Interviewer: What chemical problem does this site pose?

Designer: The target, N-methyltryptophan oxidase from Bacillaceae, presents exposed leucines and aromatic rings among charges of both signs. A binder has to cover the greasy parts while accommodating their polar neighbors.

Interviewer: The target sequence is: MDADVAVIGVGTMGSMVMWQLAKRGASVIGFEQFGIGHDRSAAGGESRLFRTAGYAPLKNTNSLFVPILLESYNLWRELEKETGEDLLTINGGLMIGNPNEDFVGNILTAINEFQLDHKIFEGESAKRRFPQHRLLDGEVMVLDKLAGYIRPELSVVTASRRAEELGAVIHRNTCVEEIEQENERVRIKANGKNYYVSKVVISAGPWTGKFLPNVKKSVITPKKIGMTWYPSKNISLFKPDRFPGFMRISNGINFFGVPTLEGSMVKVALNTLYGDIEDPDHVDKNIRMDELETINSAVKSFLPDLIPEPIRVSVHMDGYTDDNDSMVGEVPGMKNVFVISGFSGGGFKMAPAMGKIGADLIIDGKTNHNIEHLSPARF

The starting design, a helical minibinder of 64 residues, is: SREDDKREIDRILDELEELREELEELEDSDDDDNDDEIQRLRRRIRELESELADLLMRMARENR

Backbone model:
Amino acid sequence: MDADVAVIGVGTMGSMVMWQLAKRGASVIGFEQFGIGHDRSAAGGESRLFRTAGYAPLKNTNSLFVPILLESYNLWRELEKETGEDLLTINGGLMIGNPNEDFVGNILTAINEFQLDHKIFEGESAKRRFPQHRLLDGEVMVLDKLAGYIRPELSVVTASRRAEELGAVIHRNTCVEEIEQENERVRIKANGKNYYVSKVVISAGPWTGKFLPNVKKSVITPKKIGMTWYPSKNISLFKPDRFPGFMRISNGINFFGVPTLEGSMVKVALNTLYGDIEDPDHVDKNIRMDELETINSAVKSFLPDLIPEPIRVSVHMDGYTDDNDSMVGEVPGMKNVFVISGFSGGGFKMAPAMGKIGADLIIDGKTNHNIEHLSPARF
Amino acid sequence: SREDDKREIDRILDELEELREELEELEDSDDDDNDDEIQRLRRRIRELESELADLLMRMARENR
């Protein structure tokens, strides 16, 4: 046996699974076709929002994620303590919209169910406290006090390095060609060489479908995510201590933003997709100017101190499932093969918790989290 | 107990509010002499946030 466990794809989820398995003393090897922290996956783009109440606010599964995200908070802090890195900043987070609509309504339901630390601003108090945002009539701002942002590239590098310090081995620039069950072991062919392990975790993001049984390959579709950054006439309004990250649905536009981190531009981007990706190995990194009209119009309408012409645009991708919930668990028909993928653009904030869930499933055969809605068998 | 946990959550929320207000005042003062106290408050806030997350998670599991 080359290891107890192999992790295929050492990105957002894979780096956290490796960290958690290595902490528990498992012999772990990882395969990453590129470099650690590469920009071809969901882990790019400088920042990710962290929050506990609004992971899936337009779906009836929203509240099921709150306990997972609460554990993720503690695991983010545990990774920071183990490594000395500064990964998670809790500076608050805003959810902006009409409380009579599902986005804000479902967030308030989760906040009340789980007694989450929050404050609601409306009218003149909202304008005074968060003057960067132009509110429509009837809108409120829900401040989540246990929300903030995460450094995604640094996080993947940090978790991967920590796993290696704990004894894990990472094969960089190594593309996995095949996975095959062989009675009491699993064979992995990578760069022409065979490796033998007891169990496998597939965390290959948009590439995950190639490792699944044929009936499951269409369940995960690579999709194009666009991120945009805007300059300001007064950038100090958008520093982390004055401008919490936000999510907003107004006039049918679903978008989000993060405070300025480098001091010259502010990330404000659509939560909606910029199209499908036919082949994750051949991604068009361009977004046409007409495709930016929606987000530029939202910036012009709702964030008037930003200049509504972006100075940075980046393209990323993730694997999307048919119901936009992830796949977490043993793959049906593939004994000792697990999948942790399909996070549909939104999984980064819970990556440490998913890493722990994955390690618990592999080592203990169970998790104490409710993940039935994430079962690969649901498809 | 569940009732004990609820009381502890309320206590933590009250303390967090006080500490966050104190931190904001020190940060707004723009006084470098406050750096040690700011760091102490940030550490205390992180400790309470972690305790809060644990209690909320435990209560959520017991209710589910």
């Amino acid at each position: 046996m080359d290891a107890d466990v192999a992790v295929i794809g050492v990105g957002t989820m894979g780096s956290m699974v490796m960290w958690q398995l290595a902490k528990r003393g498992a012999s772990v090897i990882g395969f990453e076709q590129f470099g650690i922290g590469h920009d071809r996956s969901a882990a790019g783009g400088e920042s990710r929002l962290f929050r506990t109440a609004g992971y899936a606010p337009l779906k009836n599964t929203n509240s099921l994620f709150v306990p997972i995200l609460l554990e993720s908070y503690n695991l983010w802090r545990e990774l920071e303590k183990e490594t000395g890195e500064d990964l998670l900043t809790i500076n608050g987070g805003l959810m902006i919209g009409n409380p009579n609509e599902d986005f804000v309504g479902n967030i308030l339901t989760a906040i009340n169910e789980f007694q989450l630390d929050h404050k609601i601003f409306e009218g003149e108090s909202a304008k005074r406290r968060f003057p960067q945002h132009r509110l429509l009539d009837g809108e409120v701002m829900v401040l989540d006090k246990l929300a903030g942002y995460i450094r995604p590239e640094l996080s993947v590098v940090t978790a991967s390095r920590r796993a290696e310090e704990l004894g894990a081995v990472i094969h960089r620039n190594t593309c996995v060609e095949e996975i095959e069950q062989e009675n009491e072991r699993v064979r992995i062919k990578a760069n022409g060489k065979n490796y033998y392990v007891s169990k496998v975790v597939i965390s290959a993001g948009p590439w995950t479908g190639k490792f699944l049984p044929n009936v499951k390959k269409s369940v995960i579709t690579p999709k194009k995510i666009g991120m945009t950054w805007y300059p300001s006439k007064n950038i100090s309004l958008f520093k982390p201590d004055r401008f919490p990250g936000f999510m907003r649905i107004s006039n049918g536009i679903n978008f989000f933003g993060v405070p300025t981190l480098e001091g010259s531009m502010v990330k404000v981007a659509l939560n909606t997709l910029y199209g499908d990706i036919e082949d994750p190995d051949h991604v068009d990194k361009n977004i046409r100017m007409d495709e930016l009209e929606t987000i530029n119009s939202a910036v012009k309408s709702f964030l008037p101190d930003l200049i509504p012409e972006p100075i940075r645009v980046s393209v990323h991708m993730d694997g999307y499932t048919d119901d936009n919930d992830s796949m977490v668990g043993e793959v049906p028909g593939m004994k000792n093969v697990f999948v942790i993928s399909g996070f549909s653009g939104g999984g980064f904030k819970m990556a440490p918790a998913m890493g722990k869930i994955g390690a618990d499933l592999i080592i203990d055969g169970k998790t104490n989290h409710n993940i039935e809605h994430l079962s690969p068998a649901r498809f | 107990s569940r009732e004990d946990d609820k009381r502890e959550i309320d206590r933590i929320l009250d303390e967090l509010e006080e500490l966050r207000e104190e931190l904001e005042e020190l940060e707004d003062s723009d006084d470098d002499d406050n750096d040690d106290e700011i760091q102490r408050l940030r550490r205390r806030i992180r400790e309470l946030e972690s305790e809060l997350a644990d209690l909320l998670m435990r209560m959520a599991r017991e209710n589910r």

How do they meet?

Designer: Every structure and outcome here comes from computation, with nothing measured in an experiment. On the binder's first helix, Leu13 and Arg20 meet target Asp117. The second helix runs from Arg46, paired with target Glu80, to Ala60, beside target Phe114.

Interviewer: What happens with arginine 20 to lysine, leucine 56 to phenylalanine and arginine 61 to lysine in the binder?

Designer: The design ranks far worse and cannot be placed reliably. Binder Arg20 normally forms a salt bridge with target Asp117 and a hydrogen bond to the backbone of target Lys145, which lysine may struggle to do at once. No single edit can be blamed, however.

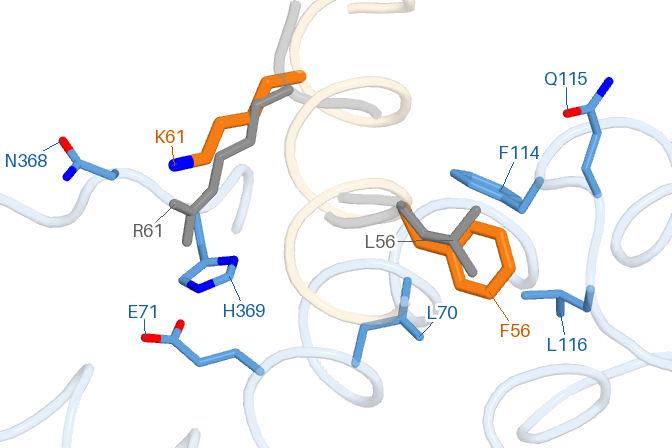
Leucine 56 to phenylalanine and arginine 61 to lysine near target Leu70 and Asn368, with old side chains gray, new ones orange and target residues blue. Here and below, any dashes link polar atoms that lie close in one sampled model; the discussion ignores those that don't recur across predictions.

Interviewer: And alanine 53 to valine?

Designer: It is predicted to bind better. On the second helix, the alanine touches target Leu70, while valine also reaches target Tyr73. The added nonpolar surface probably fills that space better, although binder Ser50 loses its hydrogen bond to target Asn74. This becomes the best design so far.

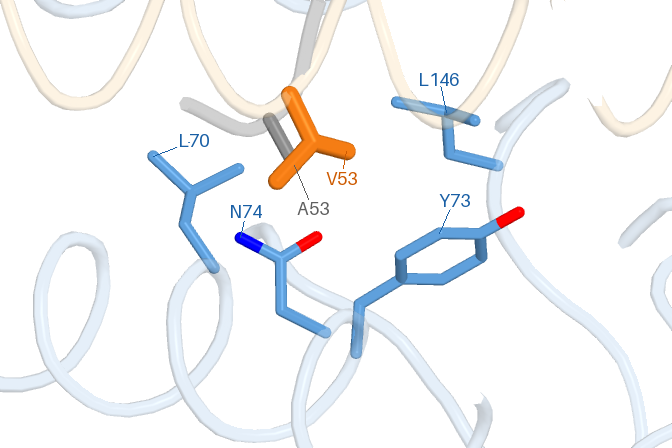
Alanine 53 to valine, with target Leu70 and Tyr73.

Interviewer: What about arginine 20 to valine, arginine 46 to glycine and leucine 56 to isoleucine?

Designer: The predicted effect is strongly negative, with no dependable binding arrangement. The edits remove the arginines that pair with target Asp117 and Glu80, and glycine may also loosen the second helix.

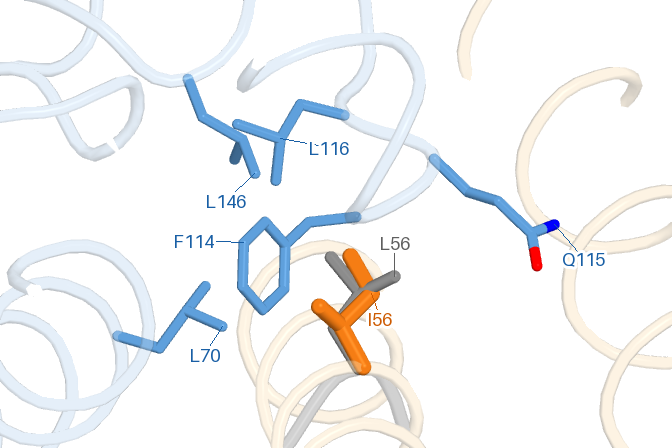
Leucine 56 to isoleucine, overlaid on the earlier design's pose near target Leu70 and Gln115.

Interviewer: Arginine 46 to serine, valine 53 to isoleucine and leucine 56 to serine?

Designer: That ranks far lower, and its placement is uncertain. The serines are probably too short to replace the salt bridge to target Glu80 and the nonpolar contact with target Leu70. Isoleucine's own effect is unknown.

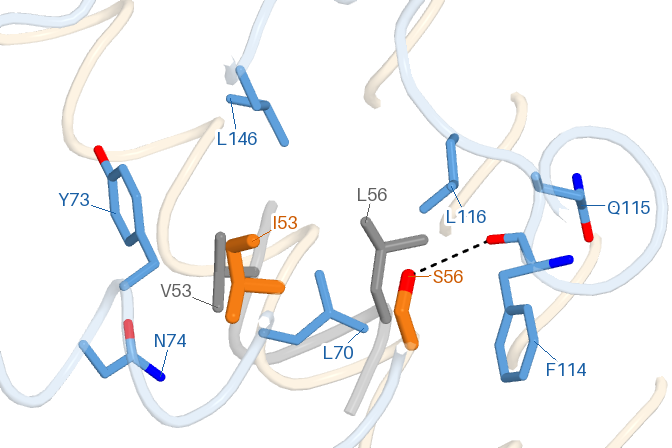
Valine 53 to isoleucine and leucine 56 to serine, with target Leu70, Tyr73 and Gln115.

Interviewer: How about lysine 6 to glutamine, glutamate 49 to tyrosine and aspartate 54 to tyrosine?

Designer: The combination is computed to be highly unfavorable. Binder Gln6 gains a hydrogen bond to target Gln115, and position 49 trades its bond to target Tyr73 for bonds to target Asp117 and Lys145. Position 54 loses its bond to target Asn74 and finds no stable partner, which may contribute to the decline.

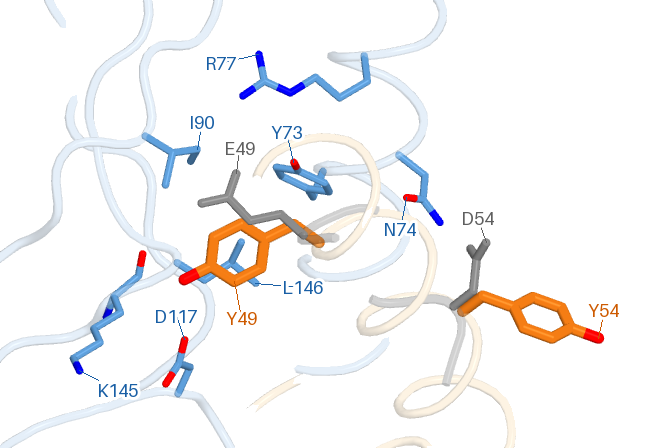
Glutamate 49 to tyrosine and aspartate 54 to tyrosine, with target Tyr73, Asn74 and Asp117.

Interviewer: Lysine 6 to tryptophan, leucine 13 to alanine and methionine 57 to histidine?

Designer: This design ranks worse. Tryptophan rests against target Gln115 and histidine adds contact with target Pro67, but alanine hardly reaches target Asp117. That lost coverage, or a more polar side chain against target Leu70, could outweigh the gains.

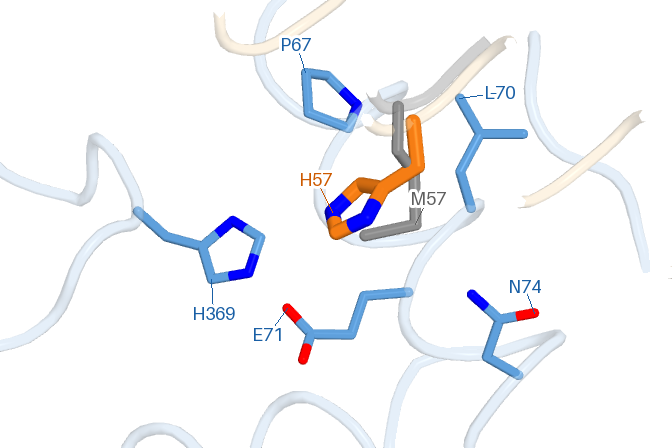
Methionine 57 to histidine, with target Pro67, Leu70 and Glu71.

Interviewer: What comes of leucine 13 to alanine, leucine 52 to arginine and leucine 56 to proline?

Designer: It is predicted to bind much worse. Position 52 exchanges contact with target Leu146 for a hydrogen bond to the backbone of target Gln115, and binder Arg20 loses its salt bridge. Proline only grazes target Leu70 and, lacking a backbone amide hydrogen, may distort the helix.

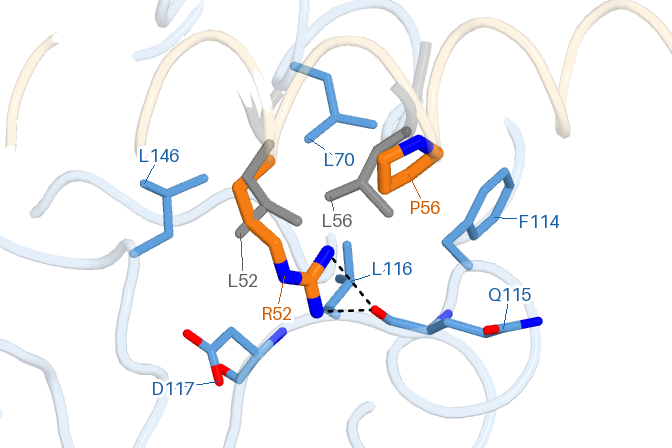
Leucine 56 to proline and leucine 52 to arginine, with target Leu70, Gln115 and Asp117.

Interviewer: And leucine 13 to phenylalanine, glutamate 49 to lysine and aspartate 54 to valine?

Designer: They rank far lower, without a trustworthy pose. The original acids accept hydrogen bonds from target Tyr73 and Asn74, a role neither replacement can fill. Lysine might also be repelled by target Arg77.

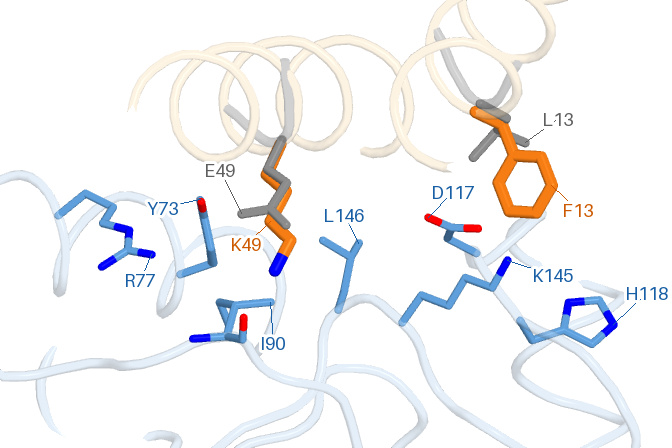
Glutamate 49 to lysine and leucine 13 to phenylalanine, overlaid on the earlier design's pose near target Tyr73, Arg77 and Asp117.

Interviewer: What does leucine 56 to histidine do alone?

Designer: Its predicted effect is negative. Leucine lies against target Leu70 and Gln115. Histidine keeps the former contact and hydrogen bonds to the backbone of target Phe114 and Gln115. Those bonds apparently do not make up for losing leucine's nonpolar shape.

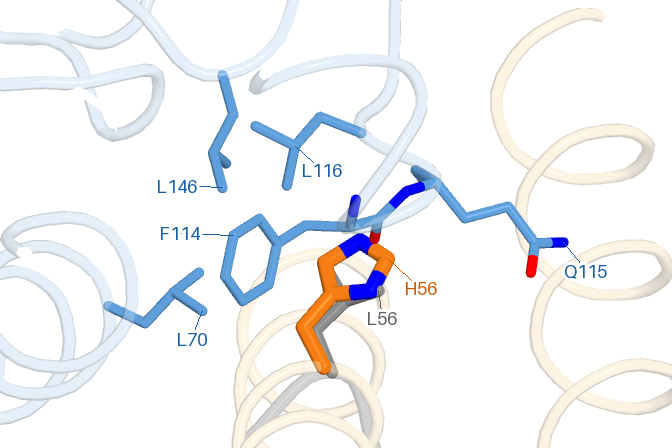
Leucine 56 to histidine, with target Leu70, Phe114 and Gln115.

Interviewer: Lysine 6 to glutamate, arginine 46 to lysine and glutamate 49 to arginine?

Designer: These are computed to be very unfavorable, and the binder's position is unresolved. Lysine may pair less well with target Glu80, while binder Arg49 would bring more positive charge toward target Arg77.

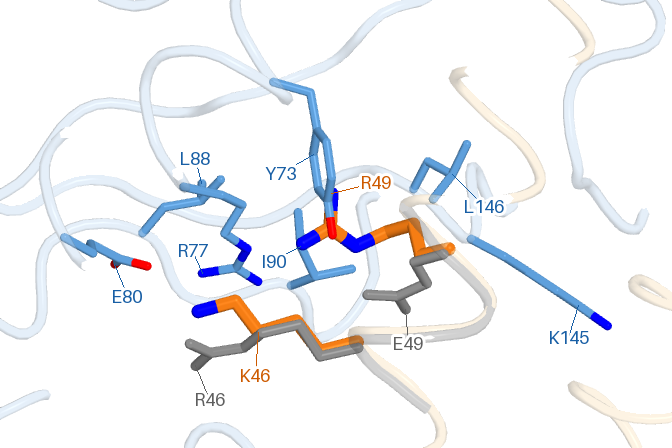
Glutamate 49 to arginine and arginine 46 to lysine, overlaid on the earlier design's pose near target Arg77 and Glu80.

Interviewer: How about glutamate 27 to phenylalanine, glutamate 49 to aspartate and methionine 57 to isoleucine?

Designer: The design ranks higher. On the first helix, phenylalanine replaces an acid close to target Asp241 and leans against that residue, plausibly relieving repulsion. Salt bridges appear from binder Arg42 to target Asp241 and from binder Glu24 to target Arg129. The shorter Asp49 of the binder keeps contact with target Leu146 but loses the bond to target Tyr73, while binder Ile57 stays on target Leu70 and leaves target Glu71. The credit cannot be divided, and all three edits join Val53 in the best design so far.

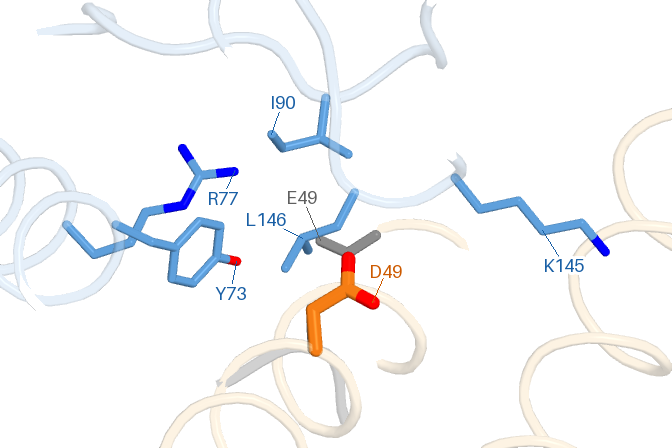
Glutamate 49 to aspartate, with target Tyr73 and Leu146.

Interviewer: Arginine 46 to lysine, serine 50 to aspartate and leucine 56 to histidine?

Designer: Together they have a large negative predicted effect. Lysine stays near the positive charge of target Arg77 but lacks the salt bridge to target Glu80, probably leaving repulsion uncompensated. Aspartate gains a hydrogen bond to target Tyr73, and histidine, already unfavorable alone, again bonds to the target's backbone.

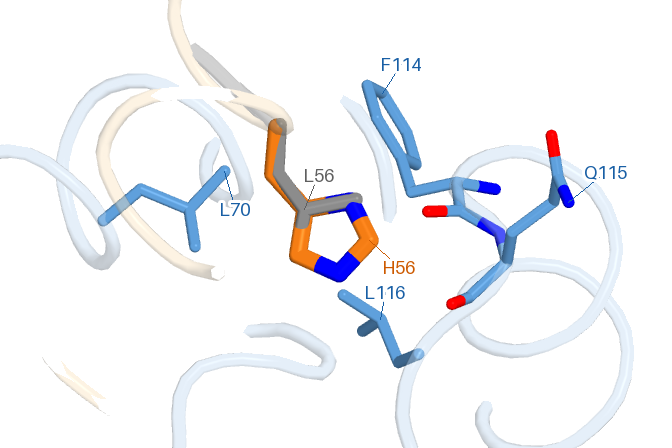
Leucine 56 to histidine, with target Leu70, Phe114 and Leu116.

Interviewer: And lysine 6 to glutamate by itself?

Designer: It ranks about the same and is not kept. Lysine has no lasting target contact and glutamate only brushes target Gln115, so this position seems too peripheral for its charge to matter much.

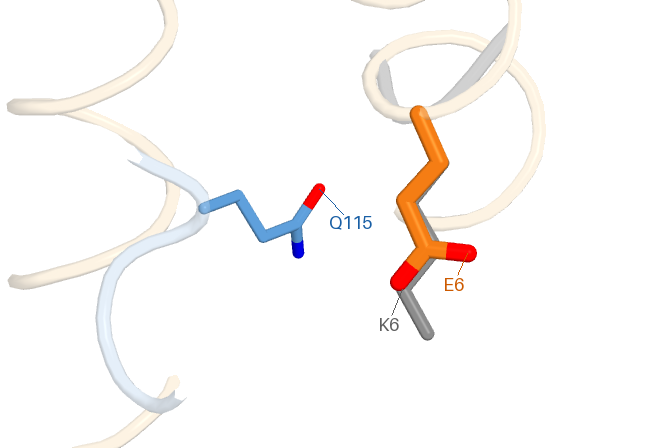
Lysine 6 to glutamate, with target Gln115.

Interviewer: What about glutamate 24 to tyrosine?

Designer: The predicted effect is neutral, so glutamate stays. Its salt bridge with target Arg129 gives way to tyrosine lying against that arginine, apparently an even trade. Binder Glu21 also picks up a salt bridge to it, which may compensate.

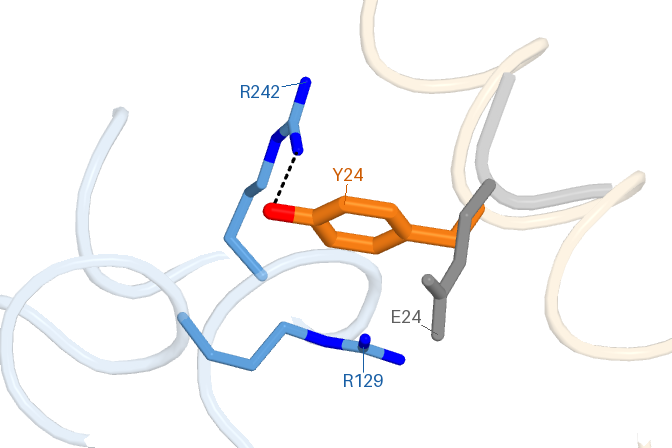
Glutamate 24 to tyrosine, with target Arg129 and Arg242.

Interviewer: Leucine 56 to phenylalanine on its own?

Designer: That is predicted to bind far worse. The ring retains leucine's contacts with target Leu70 and Gln115 and adds target Leu116, so these contacts do not explain the drop. A bulky, flat side chain may simply fit less well.

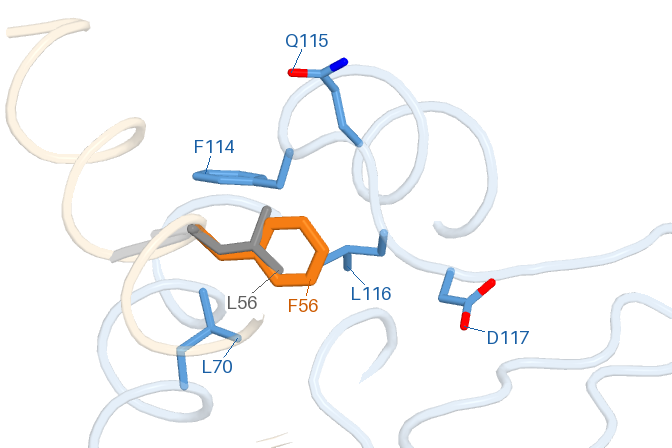
Leucine 56 to phenylalanine, with target Leu70, Gln115 and Leu116.

Interviewer: And glutamate 24 to glutamine?

Designer: The ranking is essentially unchanged, and the edit is not carried forward. A hydrogen bond replaces the salt bridge to target Arg129, and binder Arg42 loses its pairing with target Asp241. Neither salt bridge appears essential.

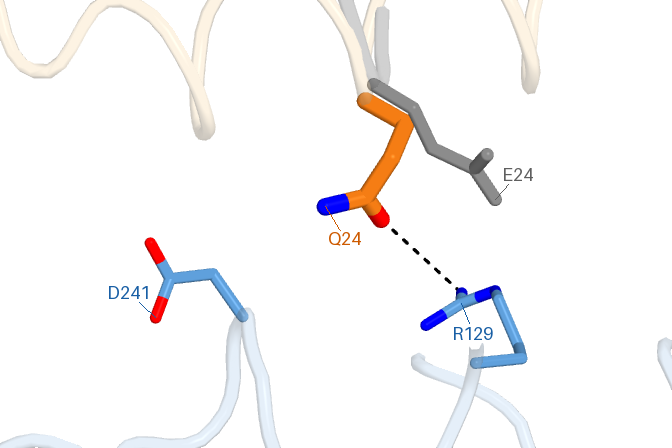
Glutamate 24 to glutamine, with target Arg129 and Asp241.

Interviewer: Which design is best overall?

Designer: The one combining glutamate 27 to phenylalanine, glutamate 49 to aspartate, alanine 53 to valine and methionine 57 to isoleucine. It ranks far better than the start, with a confidently predicted interface.

Its sequence is: SREDDKREIDRILDELEELREELEELFDSDDDDNDDEIQRLRRRIRELDSELVDLLIRMARENR

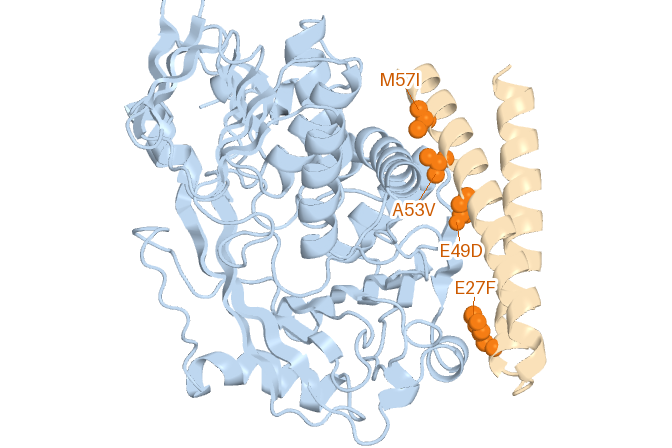
The whole final complex, with the target pale blue, the binder pale orange and side chains that differ from the start as orange spheres.

Interviewer: What does this target want from a binder?

Designer: The predictions favor aliphatic side chains around target Leu70: valine at binder position 53, leucine at 56 and, less certainly, isoleucine at 57. Around that patch, they favor retaining binder Leu13 and Arg20 against target Asp117, binder Arg46 with target Glu80, and binder Asp54 with target Asn74. A small acid at binder position 49 and an uncharged residue at 27 also suit the site, though the evidence for all these surrounding positions comes from grouped edits. Binder positions 6 and 24 tolerate some change.

The predictions argue most directly against histidine or phenylalanine at binder position 56, even when they add contacts. More tentatively, they disfavor positive charge at 49, replacing the arginines at 20 and 46, and putting proline or glycine into the second helix.